Scientist: How does an antibody grip a mostly helical surface where charged side chains lie among greasy and aromatic ones? The target is a Succinivibrio protein of the LprI lysozyme inhibitor family.

Target: MKTKLSWIFILCFLFQSYALADADDDFKQCSLLAEDDFALSECYNSAISAYEKRVMSALNDILNADIEDSYKMDLKNSHRAWINYKEMTSKVIYSAQDGIAASVISSDFILKTTKQHALILEDLKKTLGLL

Starting antibody Fv: VH: EVQLQESGPSLVKPSQTLSLTCSVTGDSVTYYPWSWIRKFPGNKLEYMGYIVFDGDTEYHPSLKSRISITRDTSKNQYYLQLNSVTTEDTATYYCASLTRGVWGAGTTVTVSS VL: DIVLTQSPATLSVTPGDSVSLSCRASQSVGKILHWYQQKSHESPRLLIKYTSIRESGIPSRFSGSGSGTDFTLSINSVETEDFGMYFCQQSYTYLPTFGGGTKLEIK

Here is the predicted structure of the unmutated complex.
Amino acid sequence: MKTKLSWIFILCFLFQSYALADADDDFKQCSLLAEDDFALSECYNSAISAYEKRVMSALNDILNADIEDSYKMDLKNSHRAWINYKEMTSKVIYSAQDGIAASVISSDFILKTTKQHALILEDLKKTLGLL
Amino acid sequence: EVQLQESGPSLVKPSQTLSLTCSVTGDSVTYYPWSWIRKFPGNKLEYMGYIVFDGDTEYHPSLKSRISITRDTSKNQYYLQLNSVTTEDTATYYCASLTRGVWGAGTTVTVSS
Amino acid sequence: DIVLTQSPATLSVTPGDSVSLSCRASQSVGKILHWYQQKSHESPRLLIKYTSIRESGIPSRFSGSGSGTDFTLSINSVETEDFGMYFCQQSYTYLPTFGGGTKLEIK
């Protein structure tokens, strides 16, 4: 019976990450229970949305801070480049693959890159002393 | 749940400026590109332009000289301004985010003397 | 601008018929083409994204195919609720464009 490896993994991450209801935990639970591709797609959409909100919250906190305008300009340019990278890579995935396989691969890519971007911005907030 | 609602005049005289408001609920006006799209009386759809997270805009080339899309993040609204309208601007106007697949209900604007 | 040409302009059918709607792009859009339905007095509704992926809640009688410049929306066994306008839309370029639409009407 292989049912519980991801559940154990989820608990370990809760101790080490942030000790809160994590979008990763919600996604893993949702995806385990998903019975078809539409249910799985909703799991991805929910997790991506959670990380998108974390991205925008962290980004806005830094942009509203009392820091140099040149730093804010560089950050806006970096975020715009990330949006373009995310969108262009998604288009490549959809052009290279058919139907549901493309959707799953693209959603997994979007989830991973959005999570990474959120974590980077949140770490930048900490580095800037904005916690 | 994300909801979009257009508001503004239903009748505008030629040569005047058409001004519309989109009120966004359920999401921040900064989260996605937010668009204005119009449908002409022949059922032809035209993508007019969008505004993104930092206030930058992109406009359809045919409208670029007379269109302005702006926003107010404190009210969670974004706006369309179309200058020097003619009867050819009579259409149903939608606010939308195609990235999220959400549309407002639409508002019909007639340009007539 | 990428011009999307939809054909036919009008398609008259009896409920139960199966139909195909065409969309042709003036240049390749890969698979970055979407299909919308618009019924009278409603806003457009996304049916198919990225050529062939049904949006959540869309009946399985709707399907899409194609790539590059030639795309098809198919409706198996048209139901009375399916009558209305159908638009294709590309988002390959930074400013999307729409096709001219196909009206699906009862014969």

Colleague: It has to pair charges while covering nonpolar patches. Structures and outcomes here are model predictions, so experiments could disagree. Numbering is sequential along each chain. HC and LC mark the antibody's heavy and light chains, and unmarked residues are the target's.

Scientist: Does HC T99R + HC G101N + LC S91D hold the target more tightly than the start?

Colleague: Seemingly yes, by prediction, and it becomes the baseline. The start has no reliable placement. Now HC Arg99, in CDR-H3, reaches Glu87 with a salt bridge, and LC Asp91 makes a backbone hydrogen bond with Lys91. HC Asn101 finds no lasting partner.

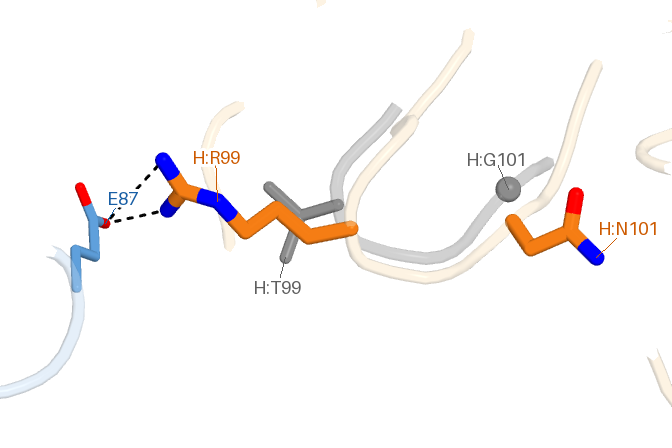
HC T99R + HC G101N with Glu87, showing old side chains in gray, new ones in orange and target residues in blue. These views use one predicted model apiece and draw its polar contacts as dashes; the description keeps to bonds found in a majority of the models.

Scientist: Does HC Y31F + HC Y32S + LC Y50T bring stronger binding?

Colleague: No, predicted binding weakens, and the placement becomes uncertain. In the baseline, HC Tyr31 rests on Lys53 and Met56, HC Tyr32 hydrogen-bonds to Glu52, and LC Tyr50 lies against Tyr94. Altering all three tyrosines may cost too much contact.

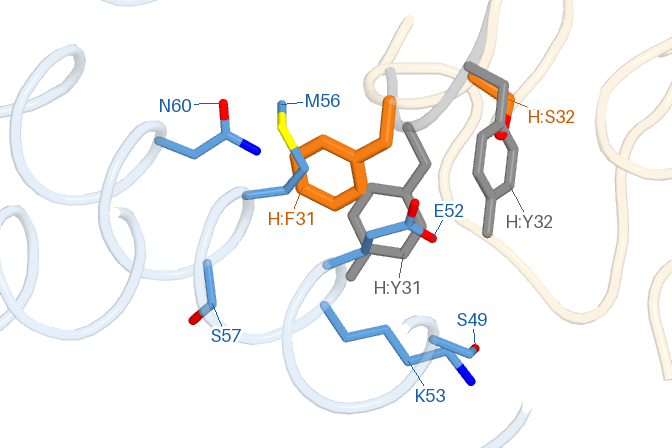
HC Y31F + HC Y32S, laid onto the baseline pose near Glu52, Lys53 and Met56.

Scientist: Is binding lower or higher after HC T30D + HC Y31I + LC I53V?

Colleague: Higher, as modelled, so we carry these forward. In CDR-H1, HC Thr30 only grazes Met56 and Asn60, whereas HC Asp30 presses on Met56 and hydrogen-bonds to Asn60, whose amide suits a carboxylate. HC Ile31 keeps Met56 and trades Lys53 for Glu52. The smaller LC Val53 retains Tyr94 and Gly99 but gives up Ser103.

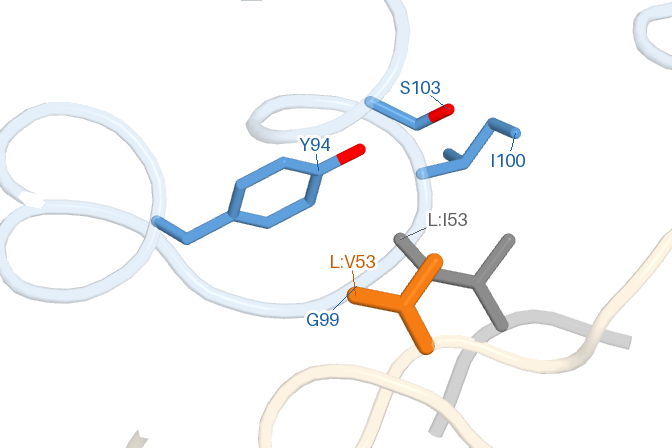
LC I53V with Tyr94, Gly99, Ile100 and Ser103.

Scientist: What happens to affinity with HC D30L + LC Y50A?

Colleague: Predicted affinity falls sharply, with no dependable pose. Leucine's side chain cannot hydrogen-bond to Asn60, and alanine offers no ring to lay against Tyr94. Either loss could be responsible.

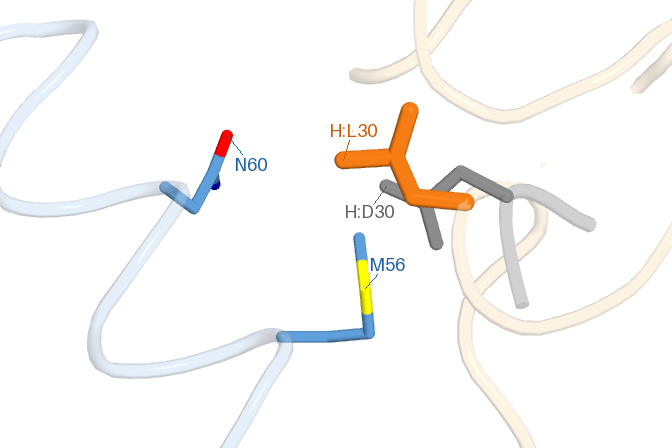
HC D30L with Met56 and Asn60.

Scientist: Could you check whether HC D30E + HC D56E + LC Y50H gives the target a stronger partner?

Colleague: An equivalent one is predicted, so the baseline stays. HC Glu30 preserves the Met56 and Asn60 contacts, and the ring of LC His50 still meets Tyr94. HC Glu56 only brushes Arg80, losing aspartate's salt bridge, while light-chain contacts reshuffle. Similar chemistry seems tolerated here.

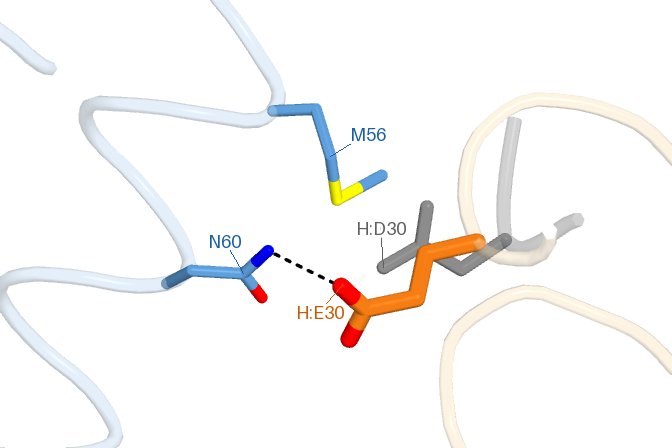
HC D30E with Met56 and Asn60.

Scientist: Is HC D30N + HC D54I an improvement?

Colleague: No, it is a large predicted step backward, without a trustworthy pose. Isoleucine cannot replace the salt bridge from HC Asp54, in CDR-H2, to Arg80. Asparagine could still hydrogen-bond to Asn60, so I suspect the lost bridge, though both changes remove a negative charge.

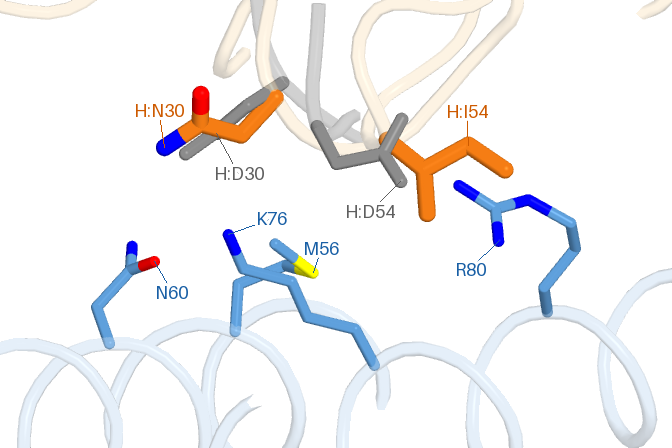
HC D54I + HC D30N, laid onto the baseline pose near Met56, Asn60, Lys76 and Arg80.

Scientist: Does HC Y32G + LC G30R + LC Y94W tighten the grip?

Colleague: It appears to in the model, and all three are kept. HC Gly32 surrenders tyrosine's contacts with Glu52, so those are evidently dispensable here. LC Arg30 reaches Ser95, which glycine does not, and HC Ile31 gains Lys53, while LC Val53 loses Tyr94. LC Trp94, like the tyrosine it replaces, has no steady target contact.

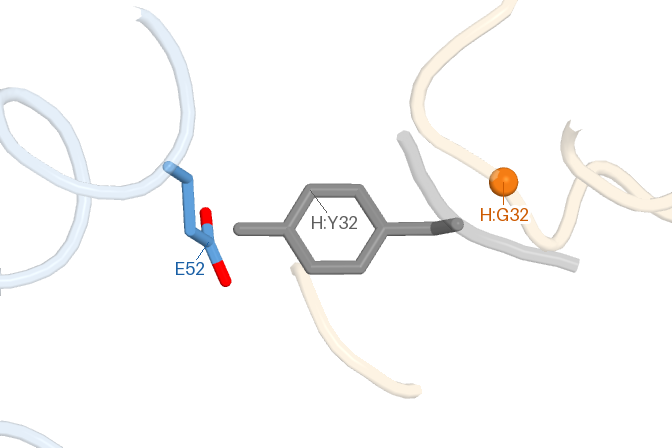
HC Y32G with Glu52.

Scientist: Does stronger binding result from HC I31R + HC R99L + LC Y50H?

Colleague: No, computed binding weakens greatly, and no pose is convincing. In this baseline HC Arg99 pairs with Glu52, despite the like charge of Lys86 nearby, and leucine cannot do that. HC Arg31 also puts a positive charge where isoleucine touches Lys53 and Met56. LC His50 appears in an earlier neutral variant, so the heavy-chain changes are likelier causes.

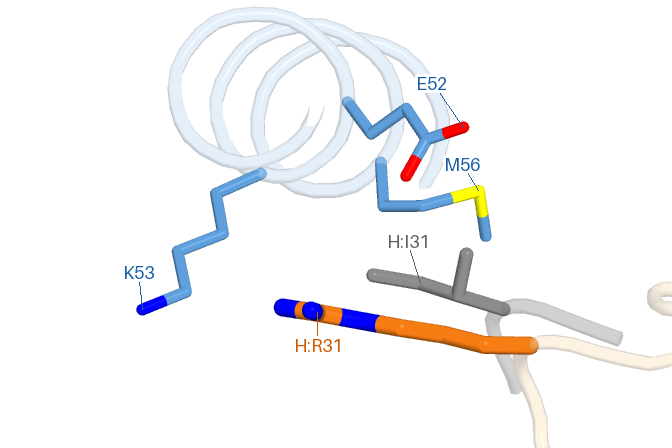
HC I31R with Glu52, Lys53 and Met56.

Scientist: Where does HC V29I + HC D56E + LC S56G leave binding, lower or higher?

Colleague: Higher by prediction, making this the baseline. The contacts don't explain it. HC Glu56 again gives up the salt bridge to Arg80, LC Gly56 has less contact with Phe38 than serine does, and neither residue at HC position 29 steadily touches the target.

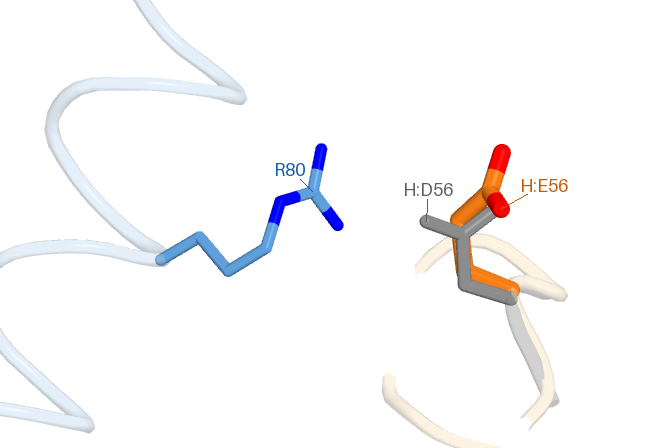
HC D56E with Arg80.

Scientist: How does affinity respond to HC F53M + HC E56D + LC R30K?

Colleague: Predicted affinity drops steeply, leaving the pose unresolved. HC Phe53 nestles among Met56, Leu59, His79 and Ile83, and flexible methionine may fill that hollow less well than a flat ring. HC Asp56 works beside Arg80 in earlier baselines, but shortening LC Arg30 to lysine near Ser95 could contribute.

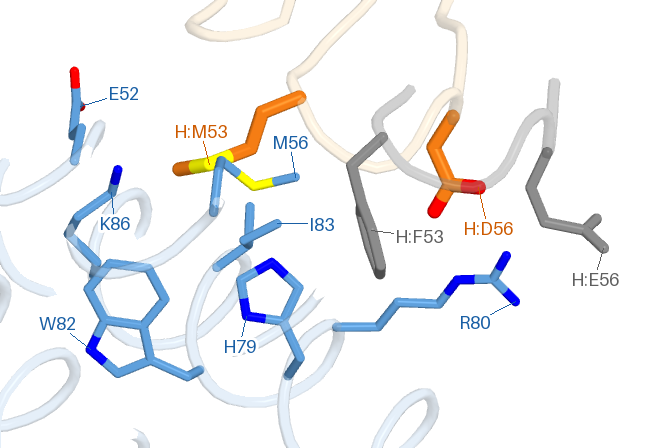
HC F53M + HC E56D with Met56, His79, Arg80, Ile83 and their neighbors.

Scientist: Would HC F53Y + LC Y50S + LC V53L make a stronger partner?

Colleague: No, a far weaker one is expected, again without a credible pose. Tyrosine brings a hydroxyl into the largely nonpolar surroundings of HC Phe53, serine removes the ring facing Tyr94, and leucine adds bulk by Gly99. Their effects cannot be separated.

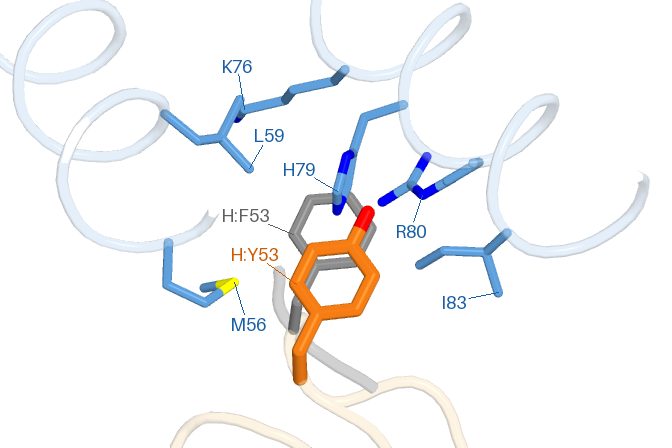
HC F53Y with Met56, Leu59, Lys76, His79, Arg80 and Ile83.

Scientist: Does LC Y50M + LC Y92N improve on the baseline?

Colleague: No, it is a step back in the prediction. LC Met50 still touches Tyr94 and adds a backbone hydrogen bond with it, while LC Asn92 skims Lys91 as tyrosine does. LC Lys31 gains a hydrogen bond to the Gln97 backbone, and HC Asp54 loses Lys76. Perhaps the added bonds cannot repay the lost aromatic surface.

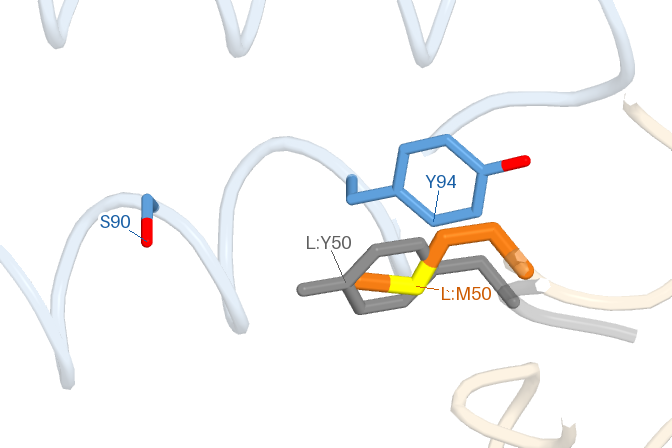
LC Y50M with Ser90 and Tyr94.

Scientist: Does HC T57A + LC V29I hold on more tightly?

Colleague: Seemingly yes, as computed, and both are retained. Neither position steadily contacts the target before or after, so any effect is presumably indirect, perhaps through the shapes of CDR-H2 and CDR-L1.

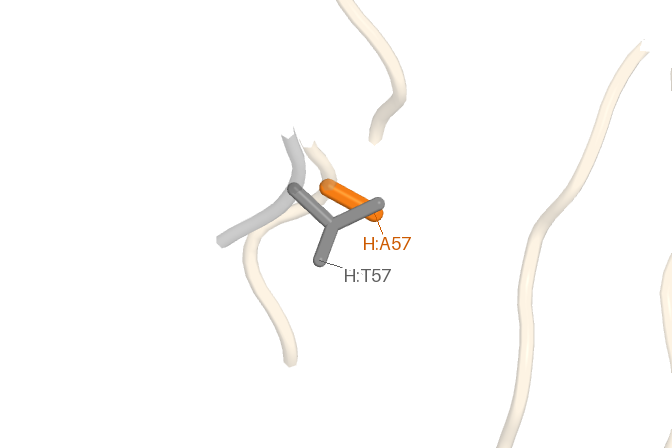
HC T57A, with no target residue close enough to draw.

Scientist: Does HC F53H + LC R30Q + LC K31H strengthen binding?

Colleague: No, predicted binding is much weaker, and the antibody sits differently. The more polar HC His53 leaves phenylalanine's hollow and merely grazes Ser95. Both light-chain positions lose Ser95, and the salt bridge from LC Lys31 to Asp98 disappears.

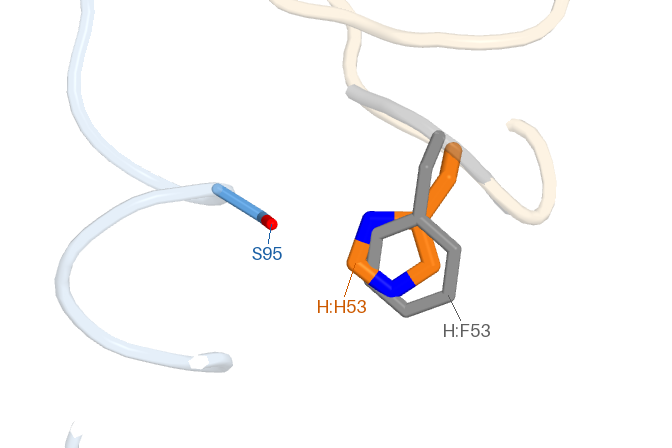
HC F53H with Ser95, the old binder laid onto the new pose.

Scientist: Which design comes out best overall?

Colleague: The baseline reached with HC T57A + LC V29I. It is predicted to bind far better than the start, with moderate confidence in its interface.

Final design: VH: EVQLQESGPSLVKPSQTLSLTCSVTGDSIDIGPWSWIRKFPGNKLEYMGYIVFDGEAEYHPSLKSRISITRDTSKNQYYLQLNSVTTEDTATYYCASLRRNVWGAGTTVTVSS VL: DIVLTQSPATLSVTPGDSVSLSCRASQSIRKILHWYQQKSHESPRLLIKYTSVREGGIPSRFSGSGSGTDFTLSINSVETEDFGMYFCQQDYTWLPTFGGGTKLEIK

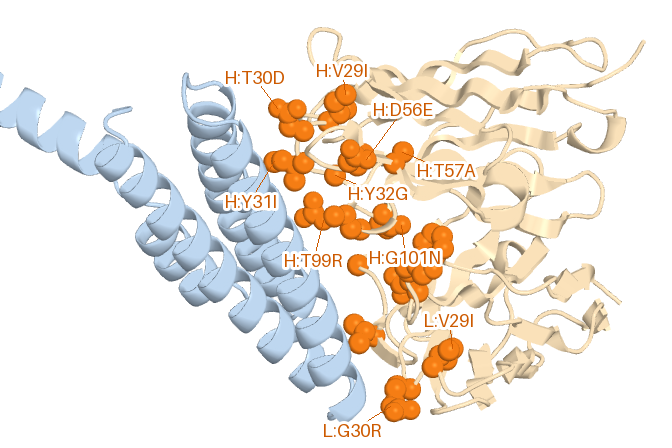
The final complex, with the target pale blue, the binder pale orange and side chains that differ from the start as orange spheres.

Scientist: So what does this target want from a binder?

Colleague: The predictions favor nonpolar contacts flanked by paired charges. HC Phe53 lies against Met56, Leu59, His79, Arg80 and Ile83, with hydrophobic HC Ile31 on Glu52, Lys53 and Met56. An acid at HC position 30 suits Asn60. Salt bridges join HC Asp54 to Arg80, HC Arg99 to Glu52, and LC Lys31 to Asp98.

Tyr94 seems to prefer a ring at LC position 50, either tyrosine or possibly histidine. Around it, LC Arg30 meets Ser95, compact LC Val53 covers Gly99, and LC Ile32 and LC Asp91 engage Lys91.

The predictions disfavor replacing HC Phe53, shrinking LC Tyr50 to a small side chain, and removing those three bridging charges. Since every variant combines changes, these preferences remain inferences.